# Computational notebook: an antibody Fv against a MerR family transcriptional regulator

The target was a MerR family transcriptional regulator from Bacillota.

Target sequence: MNTFNLKETTALLHSYGFKCDTEMVSHWISEGNIKSIENGGAYEVLEEEVYRFIEAYRLEGTAFEEGIDDQTMIGRLLEEITDLKKQIVKLQEEKAELEDQLGIMPF

Starting binder, heavy chain (HC) and light chain (LC), each numbered sequentially: VH: QVQLQQSGSEMARPGASVKLPCKASGDTSKFYVIHWVKQRHGHGPEWIGNIYTFAGVTNYAEKFKNKVTLTVDRSSRTVYMHLSRLTSEDSAVYYCTRSGLDLYLQYWGQGTSLTVSS VL: DILMTQTPLSLPVSLGDQASISCRSSQNLLDFDGFYSLEWYLQRPGQSPKLLIYKASNRASGVPDRFSGSGSGTDFTLKISRVEAEDLGIYYCFQNLVDIGTFGGGTKLEIK

The predicted pose of the binder on its target:
């Protein structure tokens, strides 16, 4: 189980595409958004807590965001359904065009 | 073993731009960082910036952030440093160096000597 | 950006002497794990820099035990207990506590 100090936690977040600095990461740790452990008067961040933070951060604004009420979740799920329906229509059109090119009779 | 291959020397005119390559070979770890260091003849090194090669995230020292752009071509495992609006003050040896997430500058290229003159 | 100041600029020695090189940072270099994010590099003539010391006092792999790093806060020291010919060159301190690394100006270790 790997642990990271502040600069290493920041570097790990950078390796996952976060545009942040050590001050922002320090703030996230101090607020408890990224959990740390204390060992002998010093503290470190467990690697798994960084991944938990990354997942929570990526889910923010989606239907699966932690701490949202049911009304917000339902609204976001409906938006996602609408987007998926648009993608389905687009893919069906692309499939039909490819079937025409290959001489396959659609049903 | 990690190896960083740089071009030996480059020449450019004032006002032009140049693109310096740094090709990595050996270690295929996805969590590595390429840093660039400028060293003018008779002067100490200056840290320019870095690029996290998997995700493309960059950091720049304030002095260089309007002068330098770092990019990565993952298919060729090459990082490029783009220098713009060249002046004679940009004449220097430019090193690329590789670290892990600890950011220790442990593996160094041989350096590229850039000469900017009329 | 964090400013790093080294003294002396030049340190003439005889082989076998003890050498001491100072580095001062404009900000405390302590990370929250209790270690200082301060490194020492040696650049020999015609070569790229090589890492000697990390976390202020830890020797990198293959570095002889005559090299020792110490210090805390903003003040750091590299000591060489008995200078050998291979130790000649320019020593740089480097901080990487924040996202932007910074080198010191260097100390040239040379023969009297």

Every structure and every binding outcome below is a computational prediction, not a laboratory measurement.

## 1. HC Phe54 and Ala55, LC Asp31 and Leu97

Four substitutions were made in the starting design: HC Phe54 to Pro and Ala55 to Pro in CDR-H2, LC Asp31 to Leu in CDR-L1, and LC Leu97 to Phe in CDR-L3. Phe54 had grazed the target's Ser15, and Ala55 had lightly touched His14, Ser15, Tyr16 and Gly17. Asp31 had done more, packing on the target's Asn5 and Leu6 and hydrogen-bonding to the backbone of Leu6 and Lys7. Leu97 had only brushed Lys7 and Thr22.

With these substitutions made, recognition of the target was predicted to deteriorate. The starting design remained the running best. The model gave no reliable placement for the variant, so its new contacts could not be read. Leu31 cannot hydrogen-bond through its side chain as Asp31 did, a likely cost, though the four changes cannot be separated.

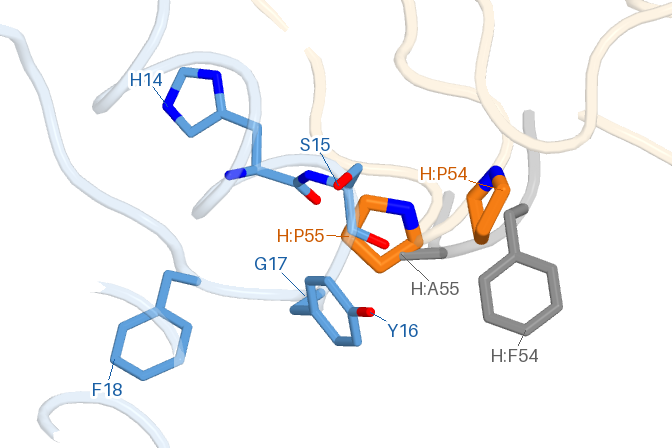
HC Phe54 to Pro and Ala55 to Pro laid onto the earlier pose, near target Ser15 and Tyr16; old side chains are gray, new ones orange and target residues blue. Here and below, any dashes link polar atoms that lie close in one sampled model; only those that persist from model to model count as bonds in the text.

## 2. HC Phe54 and Ala55, LC Ser37 and Leu97

From the same starting design, HC Phe54 became Asn, HC Ala55 became Asp, LC Ser37 became Asn and LC Leu97 became Met. The two HC residues and Leu97 had made only the light contacts described in step 1. Ser37, in CDR-L1, had packed on the target's Lys7 and hydrogen-bonded to it.

Given these four substitutions, the binder was expected to bind the target much worse, and the running best did not change. Again no trustworthy pose emerged. Asn54 and Asp55 would bring polarity and charge to a stretch that had met the target through nonpolar side chains, which may have hurt, but the group was tested only as a whole.

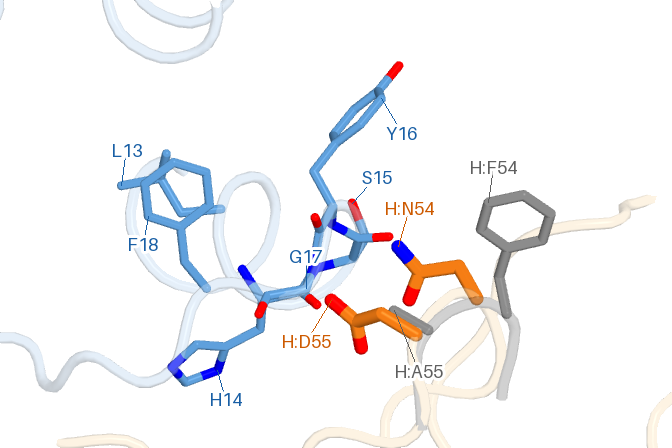
HC Phe54 to Asn and Ala55 to Asp laid onto the earlier pose, with target His14, Ser15 and Tyr16.

## 3. HC Val57, LC Phe32, Ser37 and Leu97

The next substitutions, still on the starting design, were HC Val57 to Lys, LC Phe32 to Pro, LC Ser37 to Arg and LC Leu97 to Asp. Val57, in CDR-H2, had packed on the target's His14 and Gly17. Phe32, in CDR-L1, had a broad footprint over the target's Asn5, Leu6, Ile29, Tyr43, Glu44 and Val45, plus a backbone-to-backbone hydrogen bond with Tyr43. Ser37 had held Lys7, and Leu97 had touched it lightly.

The variant was scored against the running best, and its predicted binding was judged worse. The starting design stayed in place. The model could not settle the variant's position. Arg37 would set a positive charge near the target's Lys7, one plausible penalty among several that this step could not untangle.

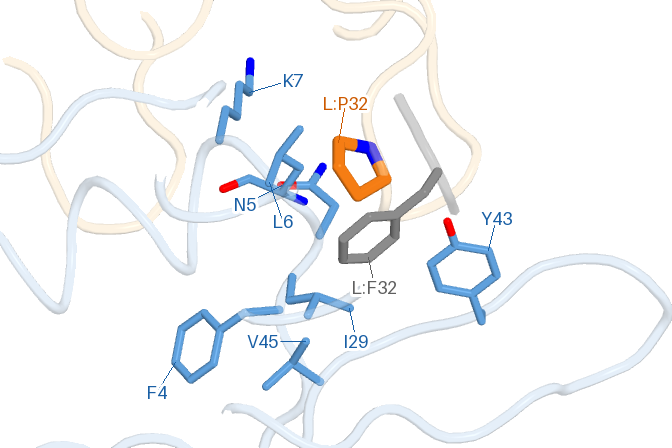
LC Phe32 to Pro laid onto the earlier pose, with target Leu6, Ile29 and Tyr43 among the residues drawn.

## 4. HC Tyr52, LC Ser37

Two substitutions followed on the starting design: HC Tyr52 to Asn, in CDR-H2, and LC Ser37 to Tyr. Tyr52 had packed on the target's Ala11, His14 and Ser15, while Ser37 had packed on and hydrogen-bonded to Lys7.

With both in place, recognition of the target was predicted to deteriorate sharply, so the starting design was kept. No dependable new contacts were available. Asn52 is smaller than Tyr and lacks its aromatic ring, so packing was probably lost there, although Tyr37 may have contributed too.

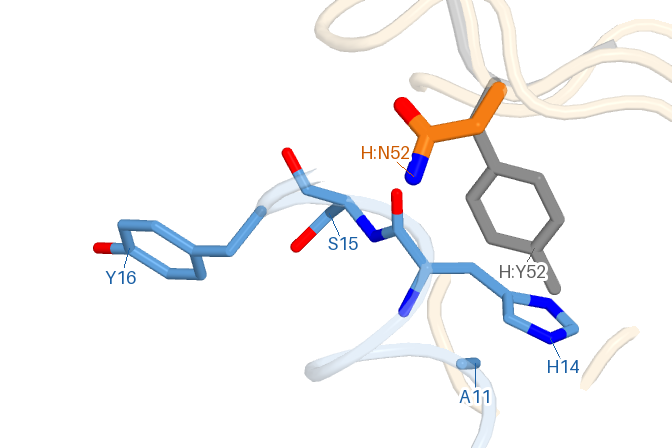
HC Tyr52 to Asn laid onto the earlier pose, with target Ala11, His14 and Ser15.

## 5. HC Tyr52 and Asn59, LC Tyr36 and Leu97

The starting design next received HC Tyr52 to Phe, HC Asn59 to Phe, LC Tyr36 to Asn and LC Leu97 to Val. Tyr52 had packed on the target's Ala11, His14 and Ser15. Asn59, also in CDR-H2, had barely reached His14. Tyr36, in CDR-L1, had no lasting contact, and Leu97 had brushed Lys7 and Thr22.

Given these four substitutions, the binder was expected to bind the target far better, and the variant became the running best. Phe52 kept all three of Tyr52's contacts, and Phe59 now packed on the target's His14 and Lys19. Asn36 still touched nothing steadily, and Val97 only skimmed Lys7. Elsewhere, HC Phe31 added Leu12, HC Val57 exchanged His14 for Lys19, and the backbone of HC Thr58 hydrogen-bonded to Lys19. LC Phe32 lost its packing on Glu44 and Val45. The larger aromatic surface at 59 probably helped, but this step did not isolate it.

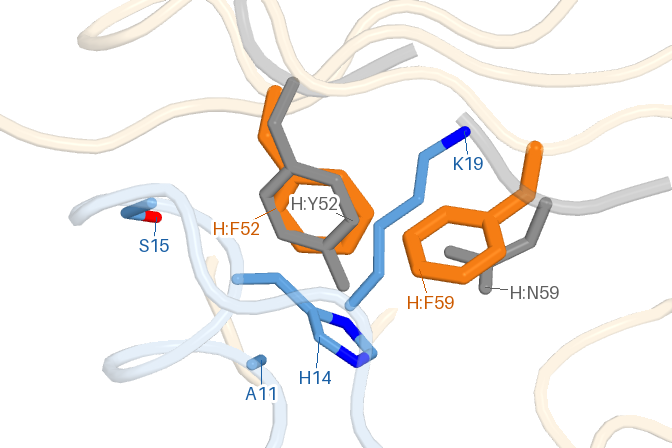
HC Tyr52 to Phe and Asn59 to Phe, with target Ala11, His14, Ser15 and Lys19.

## 6. HC Ala55, Val57, Phe59 and Leu101

The new running best was given four HC substitutions: Ala55 to Thr, Val57 to His, Phe59 to Arg and, in CDR-H3, Leu101 to Arg. Ala55 had packed on the target's Tyr16 and shared a backbone-to-backbone hydrogen bond with Ser15. Val57 had packed on Gly17 and Lys19, Phe59 on His14 and Lys19, and Leu101 on Phe4, Ala11 and Leu12.

The variant was scored against the running best, and its predicted binding was judged far worse. The design from step 5 was retained. No firm pose was found. Arg101 would place a charge among the target's nonpolar Phe4, Ala11 and Leu12, a probable mismatch, but its share of the loss is unknown.

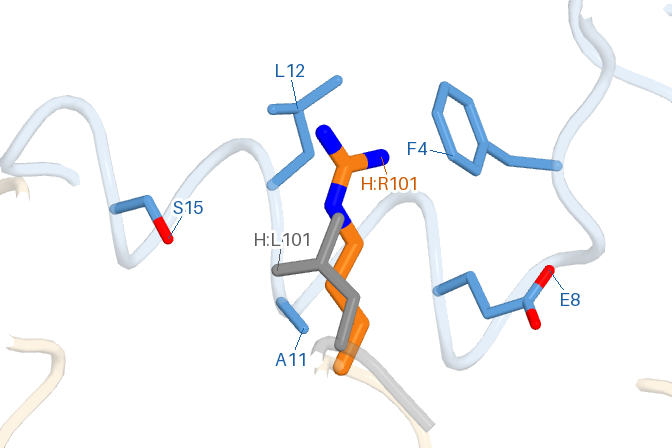
HC Leu101 to Arg laid onto the earlier pose, with target Phe4, Ala11 and Leu12 among the residues drawn.

## 7. HC Phe59

A single substitution, HC Phe59 to Asn, was made in the step 5 design, restoring the starting residue. Phe59 had packed on the target's His14 and Lys19.

With this one change, recognition of the target was predicted to deteriorate greatly, and the step 5 design was kept. The variant's placement was too uncertain to yield contacts. Because nothing else differed, the loss belongs to position 59: Asn is small and polar and probably cannot replace the packing of an aromatic ring.

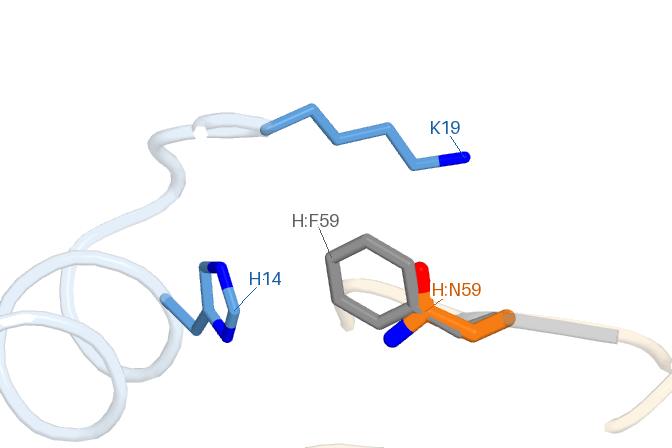
HC Phe59 to Asn laid onto the earlier pose, with target His14 and Lys19.

## 8. HC Phe31

HC Phe31 to Tyr, in CDR-H1, was tested alone on the step 5 design. Phe31 had packed on the target's Leu12, Ser15 and Tyr16.

Given this substitution, the binder was expected to bind the target far worse, and the running best stood. No settled pose showed what replaced the old contacts. Tyr differs from Phe only by a hydroxyl, so that added polar group was probably poorly tolerated here; the contacts cannot say how.

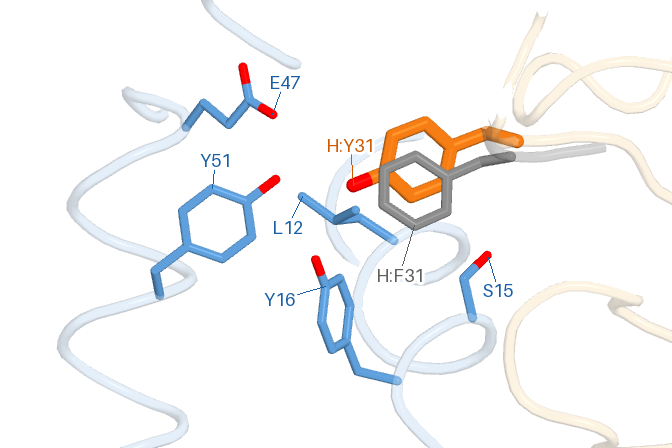
HC Phe31 to Tyr laid onto the earlier pose, with target Leu12, Ser15 and Tyr16 among the residues drawn.

## 9. HC Phe59, LC Phe32

The step 5 design then took HC Phe59 to Leu together with LC Phe32 to Tyr. Phe59 had packed on the target's His14 and Lys19. In this comparison, Phe32 had packed on Leu6, Thr22 and Glu23.

The variant was scored against the running best, and its predicted binding was judged far worse, leaving the step 5 design in front. The model offered no confident new contacts. Leu59 is nonpolar but not aromatic, which may have weakened the packing, yet Tyr32 could equally have been responsible.

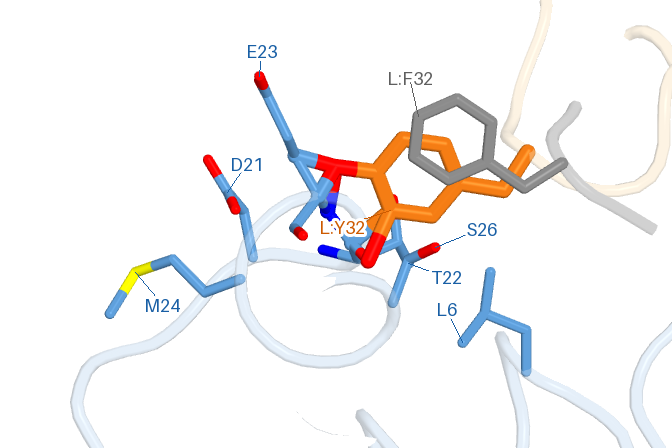
LC Phe32 to Tyr, with target Leu6, Thr22 and Glu23 among the residues drawn.

## 10. HC Phe54

HC Phe54 to Leu was made alone in the step 5 design. In that design, Phe54 had packed on the target's Ser15 and Tyr16.

With this substitution, recognition of the target was predicted to improve, and the variant became the running best. Leu54 packed on the same two residues. The contacts therefore do not explain the gain; they show only that a smaller nonpolar side chain could maintain them.

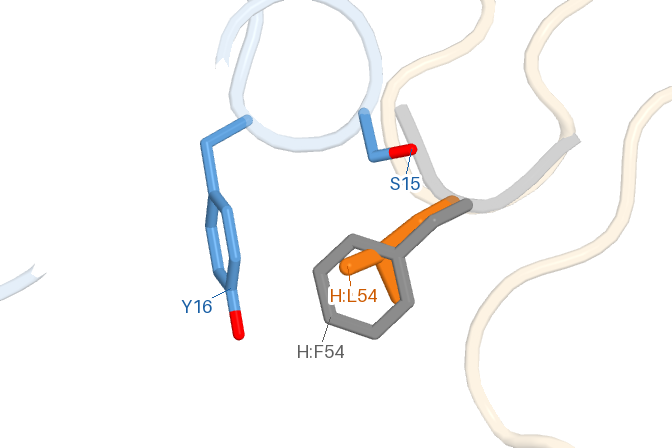
HC Phe54 to Leu, with target Ser15 and Tyr16.

## 11. HC Leu54, LC Ser37

On the step 10 design, HC Leu54 became Val and LC Ser37 became Asn. Leu54 had packed on the target's Ser15 and Tyr16, and Ser37 had hydrogen-bonded to Lys7.

Given both substitutions, the binder was expected to bind the target better, and this variant replaced the running best. Val54 only grazed Ser15, while Asn37 packed on Lys7 without the former hydrogen bond. LC Asp99 gained packing on His14, whereas HC Phe52 lost Ser15 and HC Ala55 lost Tyr16. With losses outnumbering gains, the contacts do not account for the improvement, nor can it be assigned to either change.

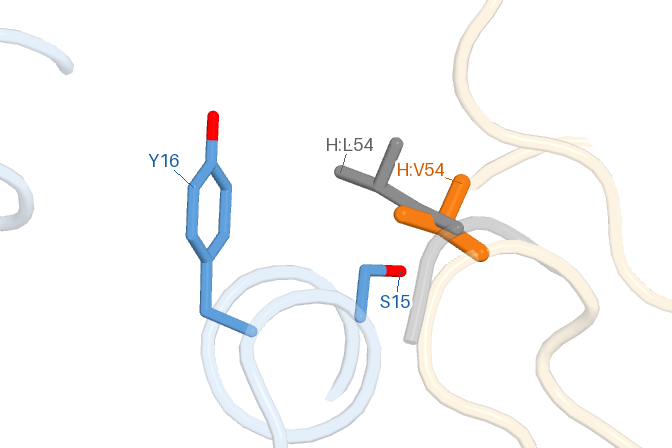
HC Leu54 to Val, with target Ser15 and Tyr16.

## 12. HC Phe59

HC Phe59 to Arg was tested alone on the step 11 design. Phe59 had still packed on the target's His14 and Lys19.

The variant was scored against the running best, and its predicted binding was judged far worse. The step 11 design was kept. Arg59 hydrogen-bonded to His14, but its packing was gone, as were Val57's packing on Lys19 and the hydrogen bond from Thr58's backbone to Lys19. A positive charge near the target's own Lys19 was probably unfavorable.

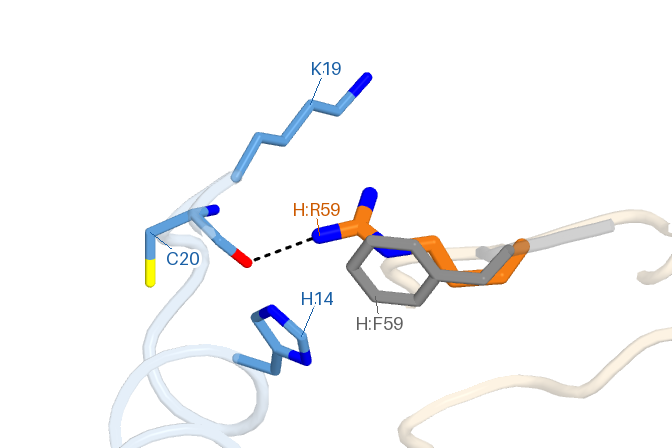
HC Phe59 to Arg, with target His14, Lys19 and Cys20.

## 13. LC Glu39

LC Glu39 to Asp, in CDR-L1, was the only change to the step 11 design. Glu39 had formed a salt bridge with the target's Lys7.

With this substitution, recognition of the target was predicted to deteriorate, so the running best was unchanged. Asp39 made no steady contact. It carries the same charge on a shorter side chain, and probably fell short of Lys7.

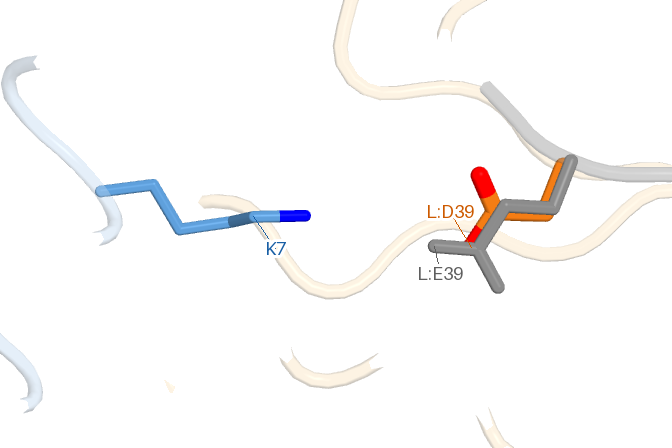
LC Glu39 to Asp, with target Lys7.

## 14. HC Ala55, LC Asp99

The step 11 design next received HC Ala55 to Asn and, in CDR-L3, LC Asp99 to Met. Ala55 had lightly touched the target's His14, Ser15, Tyr16 and Gly17, and Asp99 had packed on His14.

Given this pair, the binder was expected to bind the target far worse, and the step 11 design held its place. Asn55 packed on Ser15 and hydrogen-bonded to it, including to its backbone, while Met99 still packed on His14. The whole pose shifted, however. HC Lys30 formed a salt bridge with the target's Glu47, and HC Phe31 gained Phe4 and Glu47 but lost Ser15 and Tyr16; HC Phe52 lost His14. The new polar contacts probably did not repay the lost aromatic packing, and neither substitution can be blamed alone.

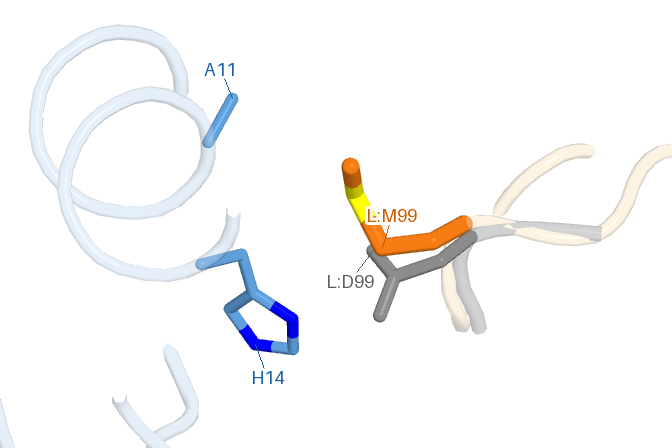
LC Asp99 to Met, with the old binder laid onto the new pose and target Ala11 and His14 drawn.

## 15. HC Val54 and Tyr104, LC Val98 and Asp99

Four substitutions were made in the step 11 design: HC Val54 to Leu, HC Tyr104 to Gln in CDR-H3, and LC Val98 to Asn and Asp99 to Glu in CDR-L3. Val54 had grazed the target's Ser15, Tyr104 had lightly touched Lys7, Val98 had lightly touched Thr22, and Asp99 had packed on His14.

The variant was scored against the running best, and its predicted binding was judged worse, so the step 11 design was kept. Leu54 packed on Ser15 and Tyr16, and HC Phe52 and Ala55 recovered contacts there. Gln104 and Asn98 held nothing steadily. Glu99 packed on His14 and Asp21, while LC Asp31 lost its packing on Asn5 and Leu6 and its hydrogen bond to Leu6's backbone. Glu99 beside the target's like-charged Asp21 was probably unfavorable, though the four effects remain entangled.

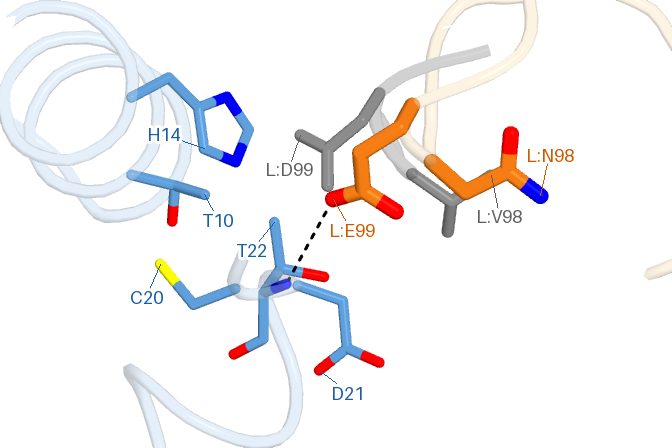
LC Asp99 to Glu and Val98 to Asn, with target His14, Asp21 and Thr22 among the residues drawn.

## The overall best

The step 11 design finished as the overall best, predicted to bind far better than the start. It carried HC Tyr52 to Phe, Phe54 to Val and Asn59 to Phe, with LC Tyr36 to Asn, Ser37 to Asn and Leu97 to Val.

Final binder, HC and LC: VH: QVQLQQSGSEMARPGASVKLPCKASGDTSKFYVIHWVKQRHGHGPEWIGNIFTVAGVTFYAEKFKNKVTLTVDRSSRTVYMHLSRLTSEDSAVYYCTRSGLDLYLQYWGQGTSLTVSS VL: DILMTQTPLSLPVSLGDQASISCRSSQNLLDFDGFNNLEWYLQRPGQSPKLLIYKASNRASGVPDRFSGSGSGTDFTLKISRVEAEDLGIYYCFQNVVDIGTFGGGTKLEIK

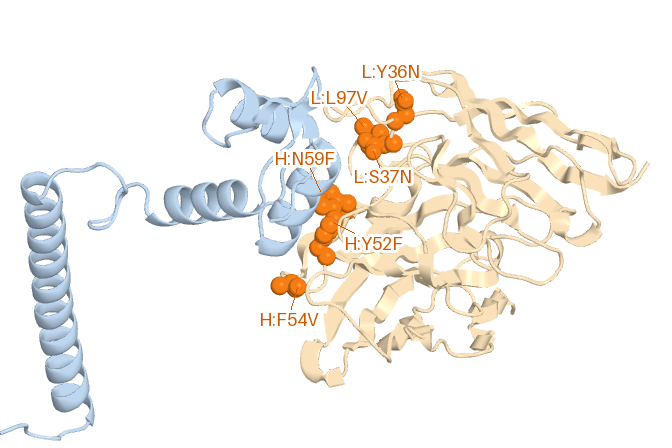
The whole final complex, with the target pale blue, the binder pale orange and the side chains that differ from the start as orange spheres.

## What this target wants from a binder

The predictions favor an aromatic, nonpolar HC surface against the target's Ala11 to Lys19 stretch. The clearest case is HC 59, where Phe packed on His14 and Lys19: Asn and Arg, each tested alone, were both predicted far worse. HC 31 favored Phe over Tyr, also in a single test. At HC 52, Phe served well, while Asn appeared only in a losing pair. HC Leu101 suited the nonpolar patch of Phe4, Ala11 and Leu12, though Arg there was tested only in a group.

HC 54 favored modest nonpolar side chains. Leu beat Phe alone; Val's advantage over Leu is less certain, because other changes accompanied both comparisons. At HC 55, small Ala was never bettered, but every alternative came in a group.

On the light chain, the predictions favor acidic residues of the right length. Glu39 reached Lys7 where Asp did not, and Asp31 and Asp33 hydrogen-bonded near the target's Asn5 to Lys7, although Asp33 was never varied. Phe32 added broad packing, with its alternatives tested only in combination.

The substitutions to avoid are loss of the ring at HC 59, positive charge near the target's Lys19 and, less certainly, near Lys7. A new hydrogen bond was no guarantee of a better prediction when packing was lost with it.